# Mutating a minibinder against a Nitrobacter Nudix hydrolase domain

The target is a Nudix hydrolase domain-containing protein from Nitrobacter.

Target sequence: MNNSYTREIAAALLIDVNGNVLLQQRDNIPHIIQPGKVGLFGGHREGEETFLECVVREIAEEISQHIPAERFQHLFSLDGADPEGPGGHLRGEFFVAYDVPTDALVITEGKLLIVLPDAIRKMQSKLTPTTLMAVNAFMSRQISPAGR

Starting binder sequence: MKADVFIYNYDDDGKPLLSTKADYTISDNGDPDTIDITVKVKVPESILEKDATLNVQFLFVEDEAGNFKAKTSEVKITEPIIEVTEKFTLPKR

Predicted complex (target, then binder):
Amino acid sequence: MNNSYTREIAAALLIDVNGNVLLQQRDNIPHIIQPGKVGLFGGHREGEETFLECVVREIAEEISQHIPAERFQHLFSLDGADPEGPGGHLRGEFFVAYDVPTDALVITEGKLLIVLPDAIRKMQSKLTPTTLMAVNAFMSRQISPAGR
Amino acid sequence: MKADVFIYNYDDDGKPLLSTKADYTISDNGDPDTIDITVKVKVPESILEKDATLNVQFLFVEDEAGNFKAKTSEVKITEPIIEVTEKFTLPKR
């Protein structure tokens, strides 16, 4: 396999104060990645920032709220074939943050979806591949609570 | 050692043709620093004729905190039994 490009991303599964999952309904236009799908907030790593610094920056840009680095818990890393870009390679670090207040959010791209945990299974086909992976990882962690 | 493996395929309307958590095996591969995780998928005959792909998501538990190393595969469904293997680096200590 020729690794002719690598995307480096950081993204977060955001959980609001009521325990609901906050997701982004992506615009349905042809030139963006995964048009019309439901995705995580996040983006590409820039310069020399760490992936954690990247997710802090991207969240602030996309929901207009600063969530400090210590509020993000690591959920999973992905280093392999890019599920969203055929033939490419993805280095991704994915986090979860809790207790995000929703009444002050200002979404700068797409639309905010507030999703009850029980409803996510009914929308799996609408999720981007990395978002589905984040949801699967999050649910797997809840069934086997880490350290209590 | 623990993992979760999810397989899925959806038709053009987004209805699931196959969507389930899969049984898997973990095996040595001759490299002491890595393991293989393999899933075998029995594909329904109705899907086999649709020129479809199978999506497989692997979540390998990296530590006691529940962090995962993840990999995904997209495989063309050409046979009634599809075998997908992904290699994972074992955590140090």

All structures and binding effects described here are computed, and none has been tested by experiment.

## 1. Y10L

Binder Y10, on the first strand, hydrogen-bonds to target Q124 and rests against Q124 and S125. Would the binder be expected to hold the target more firmly with leucine here?

No, less firmly. The variant has no reliable modeled pose, so its contacts are unknown. Leucine is shorter than tyrosine and has no hydroxyl, which may leave it poorly suited to these polar helix residues. The starting design remains the running best.

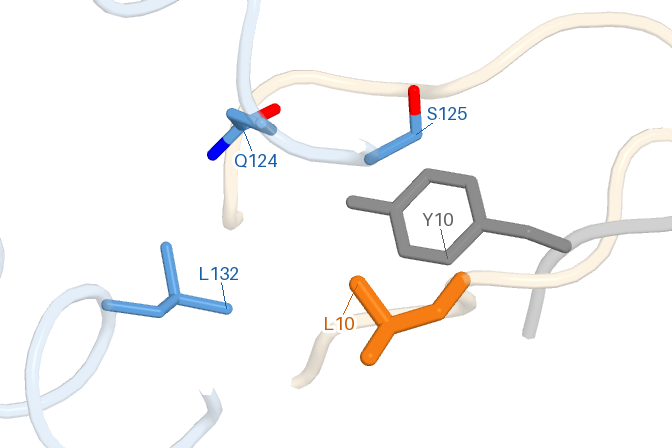
Y10L beside target Q124, S125 and L132, with the old side chain in gray, the new one in orange and target residues in blue. Here and below, any dashes link polar atoms that lie close in one sampled model; a bond that most other predictions lack is treated as absent in the text.

## 2. A70V

Binder A70, on the sixth strand, pairs its backbone with target S77 and nestles against target F76 and M133. How does A70V change the predicted affinity?

It lowers it sharply, and no convincing pose emerges. Valine adds two methyl groups close to the backbone, and these may not fit where the binder's strand meets the target's. Alanine stays.

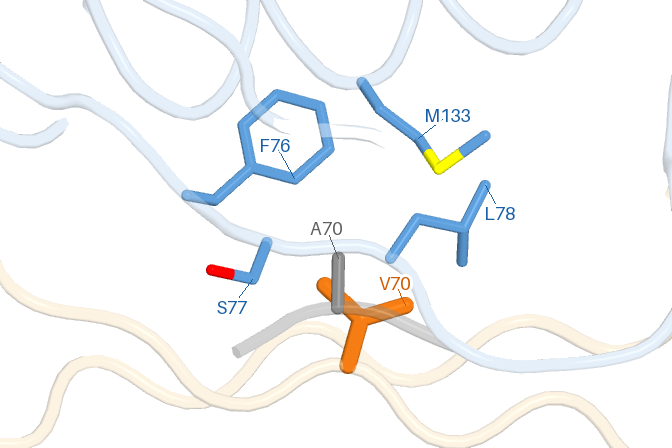
A70V with target F76, S77, L78 and M133.

## 3. D4F and P16L

Binder D4, on the first strand, hydrogen-bonds to target S140, while binder P16 sits in a loop without lasting target contact. What happens to predicted binding when the binder carries both D4F and P16L?

It improves, and both mutations join the running best. F4 lies against target S140, and L16 reaches target Q124, S125 and L132. Binder Y8 gains contact with target M133, Y10 moves from target S125 to P129, and the G14 backbone switches its hydrogen bond from target S125 to K37. Binder Q57 leaves target L132. More nonpolar cover over the target's helical surface plausibly helps, but neither mutation can be credited alone.

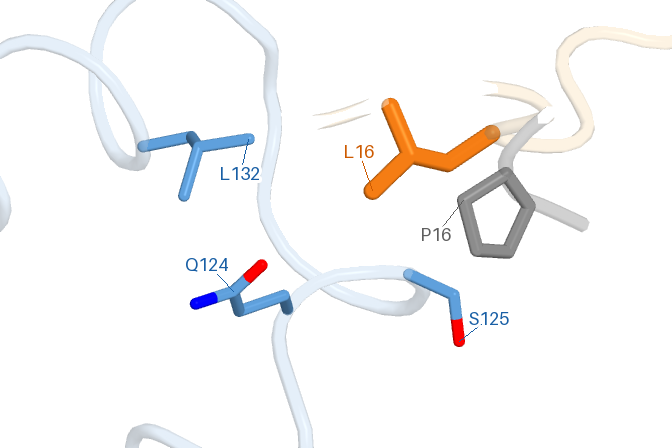
P16L with target Q124, S125 and L132, the old binder laid onto the new pose.

## 4. D63N

Binder D63 is a loop residue that makes no consistent contact with the target. Would D63N, which removes a negative charge while keeping the shape, be a predicted gain or loss?

A large loss, so aspartate stays. N63 also keeps clear of the target, and the contacts offer no explanation. The aspartate may help hold the binder's own loop in shape.

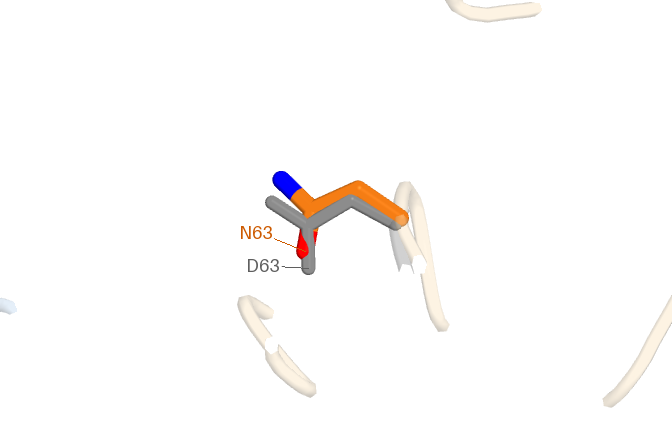
D63N, with the old binder laid onto the new pose and no target residue near enough to draw.

## 5. F60L

Binder F60, on the fifth strand, has no regular contact with the target. With the smaller leucine in its place, is the binder predicted to grip more firmly?

Yes, more firmly, and F60L is carried forward. L60 makes no lasting contact either, but others shift. Binder Q57 regains a hydrogen bond to the backbone of target P129, and binder L59 settles against target N136. Binder Y10 returns from target P129 to S125, while binder Y8 and G14 let go of target M133 and K37, respectively. The benefit is probably indirect, perhaps through the way the fifth strand sits.

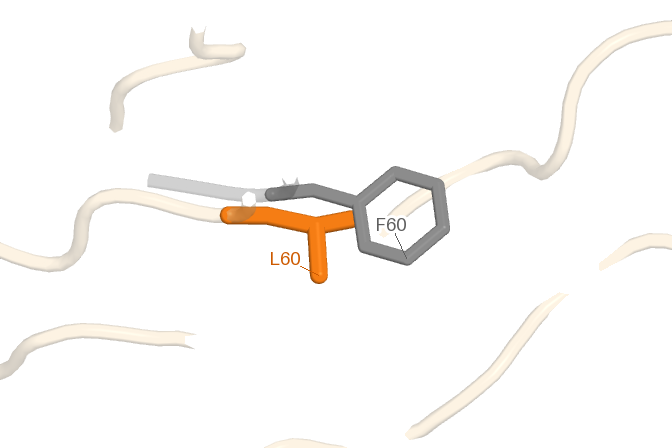
F60L, with no target residue close enough to be shown.

## 6. L59I

Binder L59, also on the fifth strand, lies against N136 and A137 of a target helix. How does L59I change the expected affinity?

It lowers it greatly, and the variant cannot be placed on the target with confidence. Isoleucine is the same size as leucine but branches nearer the backbone. Without a dependable pose, there are no contacts to explain why that matters in this design. The running best keeps L59.

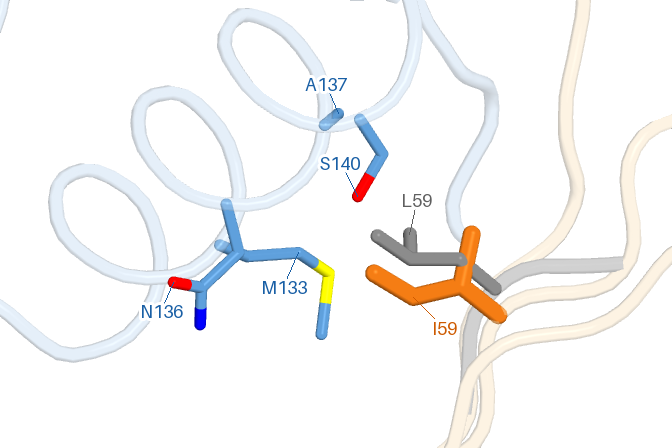
L59I with target M133, N136, A137 and S140, the variant laid onto the earlier design's pose.

## 7. S19N

Binder S19, on the second strand, hydrogen-bonds to target Q124. What happens to modeled binding with S19N?

It deteriorates badly, and serine is retained. N19 keeps the bond to target Q124, adds one to N136 and touches L132. Binder Y10 moves from target S125 to P129, and binder G14 and L16 pick up target K37 and L132, respectively. However, binder Q57 loses its bond to the target P129 backbone, and binder L59 leaves target N136. The longer side chain may win its local contacts by displacing the fifth strand.

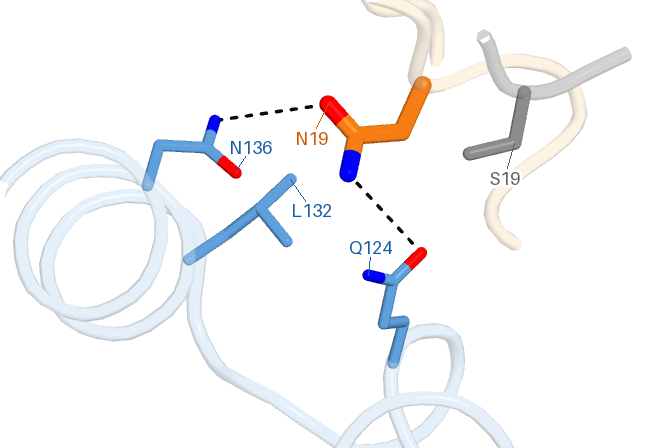
S19N with target Q124, L132 and N136.

## 8. K71V

Binder K71, between A70 and T72 on the sixth strand, only grazes target M133. Would K71V be a gain or a loss for predicted binding?

A heavy loss, with no trustworthy pose, and it is dropped. Such a faint contact does not account for the result. Lysine's charge or flexibility may matter to the binder itself, even though valine generally suits strands.

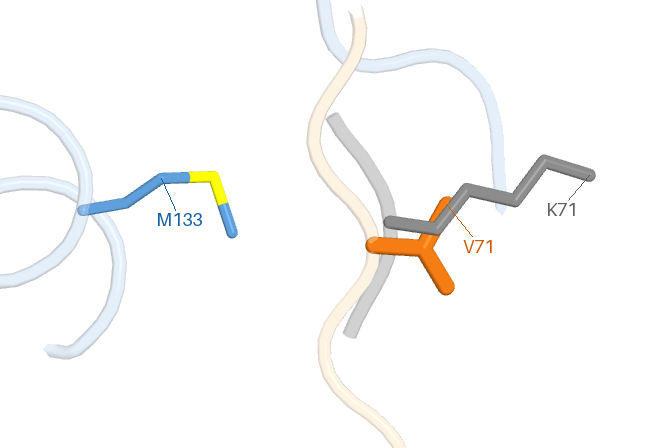
K71V near target M133, the variant laid onto the earlier design's pose.

## 9. Y10F

Binder Y10 now hydrogen-bonds to the backbone of target Q124 and leans on target S125. Would Y10F, which removes only the hydroxyl, give a firmer predicted hold?

No, a much weaker one, so tyrosine stays. F10 lies instead against the nonpolar target residues P129 and L132, and the binder G14 backbone bonds to target K37. Binder Q57, L59 and N67 lose their links to target P129, N136 and H74, respectively. Since leucine also fared poorly here, the hydroxyl may help position this part of the binder.

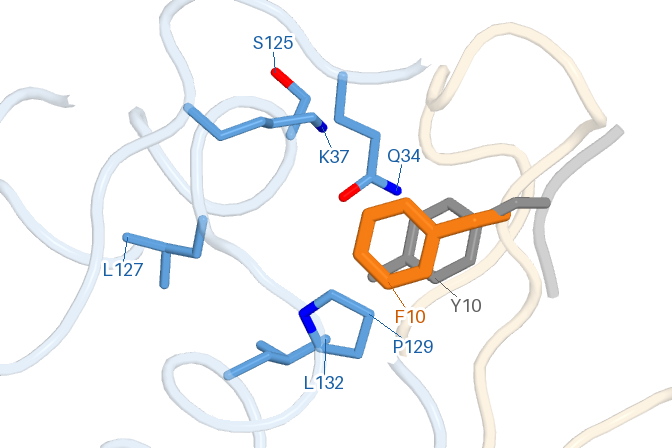
Y10F with target Q34, K37, S125, L127, P129 and L132, the old binder laid onto the new pose.

## 10. N9I

Binder N9 sits between Y8 and Y10 on the first strand, with no persistent target contact. How does N9I change the computed affinity?

It raises it, and the mutation enters the running best. I9 also stays off the target, but binder Y8 gains a hydrogen bond to target N136, while binder Y10 leaves target S125. Isoleucine favors strands more than asparagine does, so it may steady the segment that presents both tyrosines.

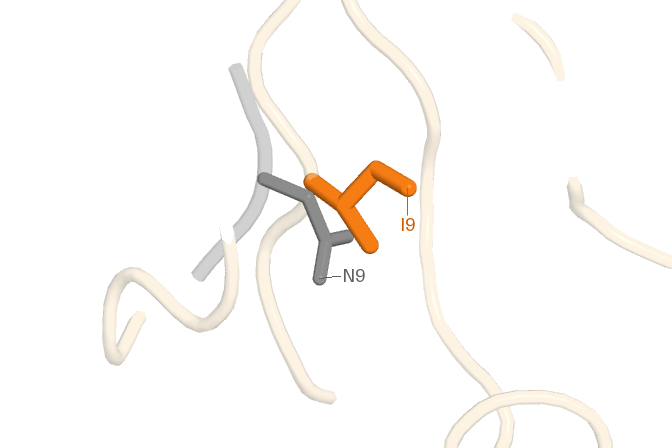
N9I, with no target residue within drawing range.

## 11. L59I

Binder L59 still rests on target N136 and A137, now in a design containing I9. What happens to predicted binding when this binder carries L59I?

It improves, and I59 is kept. The isoleucine touches only target A137. Binder Q57 trades its hydrogen bonds to target P129 and N136 for one to the M133 backbone. Binder Y8 and Y10 gain contact with target M133 and P129, respectively, and binder N67 loses its bond to target R141.

The same mutation was strongly unfavorable in step 6, and N9I is the only difference between the two backgrounds. The preferred shape at position 59 may therefore depend on the rest of the binder, though the contacts do not reveal how.

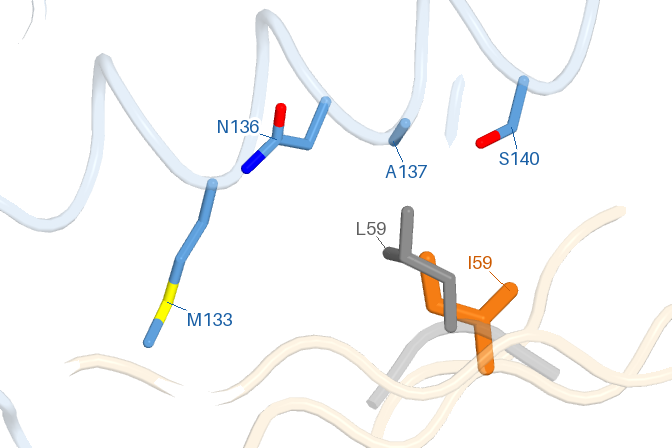
L59I with target M133, N136, A137 and S140.

## 12. N55W

Binder N55, on the fifth strand, just brushes target P83 and M133. Would the much larger side chain of N55W be an expected gain or loss?

A loss, so asparagine remains. W55 spreads over target A81, D82 and P83, but the added contact does not pay off. A bulky, mostly nonpolar ring may be a poor match for this partly charged spot, where a target strand runs into a loop.

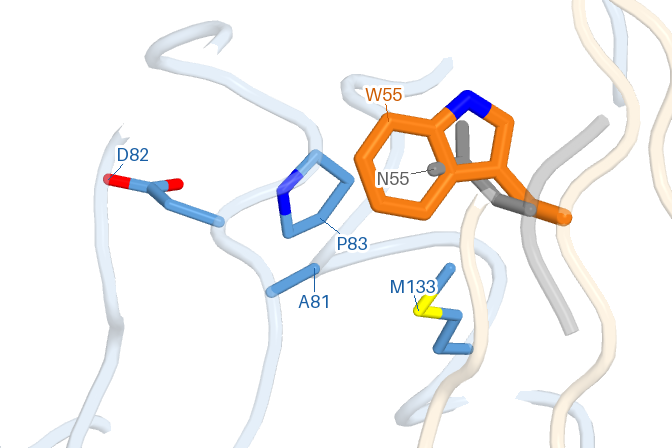
N55W with target A81, D82, P83 and M133.

## 13. Q57I

Binder Q57 lies against target M133 and hydrogen-bonds to its backbone. Would the binder be predicted to hold on more firmly with Q57I?

No, about as firmly as before, and the running best keeps Q57. I57 has no stable target contact, but binder V56 now meets target P83, and binder F58 meets target F76 and M133. Binder Y10, I59 and G66 lose their contacts with target P129, A137 and R141, respectively. The new nonpolar packing may roughly offset what is lost.

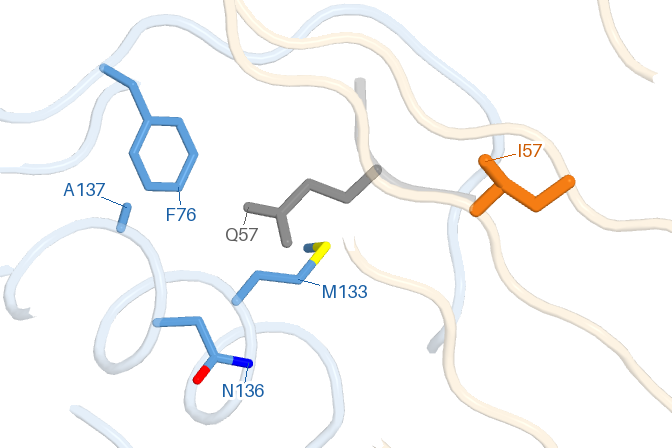
Q57I with target F76, M133, N136 and A137.

## 14. L16A and A65T

Binder L16 covers target Q124, S125 and L132, while binder A65, in another loop, has no sustained target contact. How do L16A and A65T together change the predicted affinity?

They lower it steeply, leaving no credible pose, and neither is kept. Alanine probably cannot cover the patch that leucine does, but threonine could also disturb its own loop. The two effects cannot be separated.

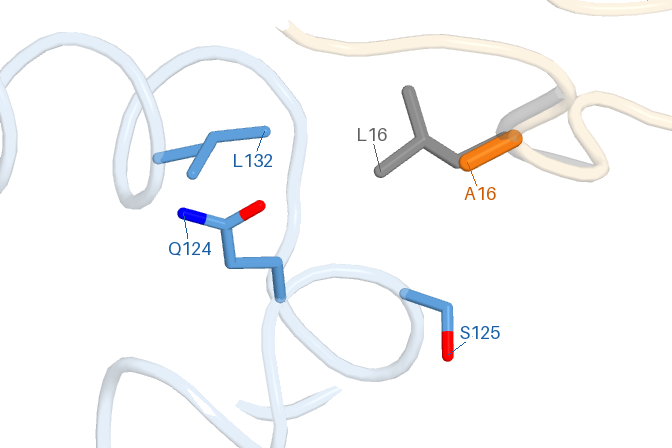
L16A with target Q124, S125 and L132, the variant laid onto the earlier design's pose.

## 15. Y10L

In the current running best, binder Y10 rests against target P129. What happens to modeled binding with Y10L in this setting?

It deteriorates severely, again without a reliable pose, and tyrosine stays. Y10 has no steady hydrogen bond to the target at this point, so the reach and flat face of its ring may matter as well as its hydroxyl.

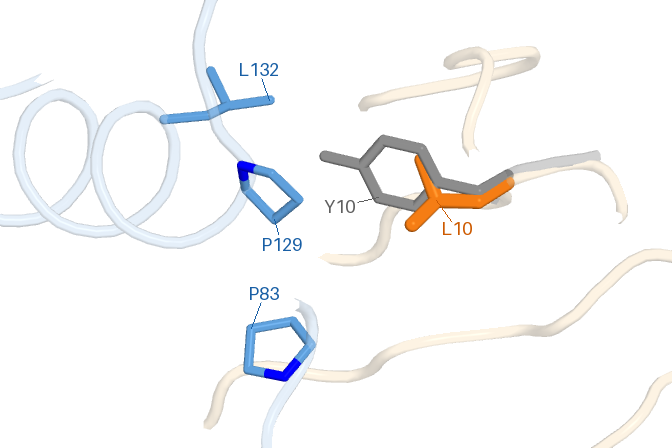
Y10L with target P83, P129 and L132, the variant laid onto the earlier design's pose.

## What does this target want from a binder?

The best design overall comes from step 11 and carries D4F, N9I, P16L, L59I and F60L. It is predicted to bind far better than the starting design, and its interface is modeled with confidence.

Final binder sequence: MKAFVFIYIYDDDGKLLLSTKADYTISDNGDPDTIDITVKVKVPESILEKDATLNVQFILVEDEAGNFKAKTSEVKITEPIIEVTEKFTLPKR

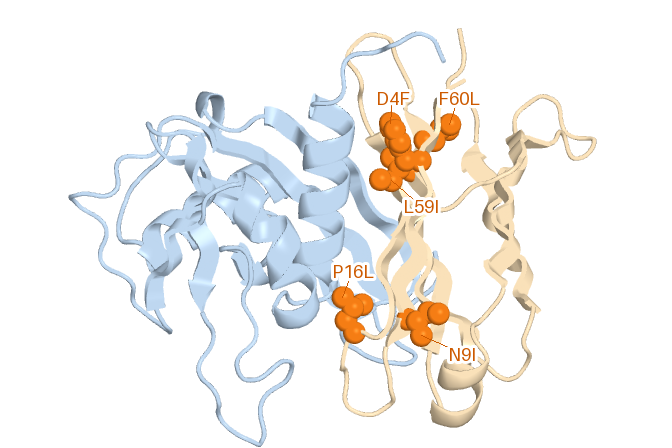
The final complex, with the target in pale blue, the binder in pale orange and side chains that differ from the start as orange spheres.

The predictions favor a binder that pairs with the target's strand while covering the adjacent helical surface. Binder F68, A70 and T72 form backbone hydrogen bonds with target S77, D79 and A81. The large ring of binder F68 spans target F76, A137, S140 and R141, and binder T72 meets target L78 and M133. Between them, position 70 favors little alanine over valine.

On the helical surface, the favored design uses aromatic and nonpolar side chains. Binder F4 meets target S140, F6 meets target N136, and Y8 covers target L132 and M133 while bonding to N136. Binder L16 covers target Q124, S125 and L132, although it was only ever changed alongside another residue. Position 10 favors tyrosine over both alternatives. Position 59, against target A137, favors isoleucine with I9 present and leucine without it, while position 57 accepts glutamine or isoleucine.

The predictions argue against enlarging binder S19 to asparagine or N55 to tryptophan, despite the added contacts. They also favor care with binder residues that have little or no target contact: I9 and L60 help, while replacing D63 with asparagine or K71 with valine is costly.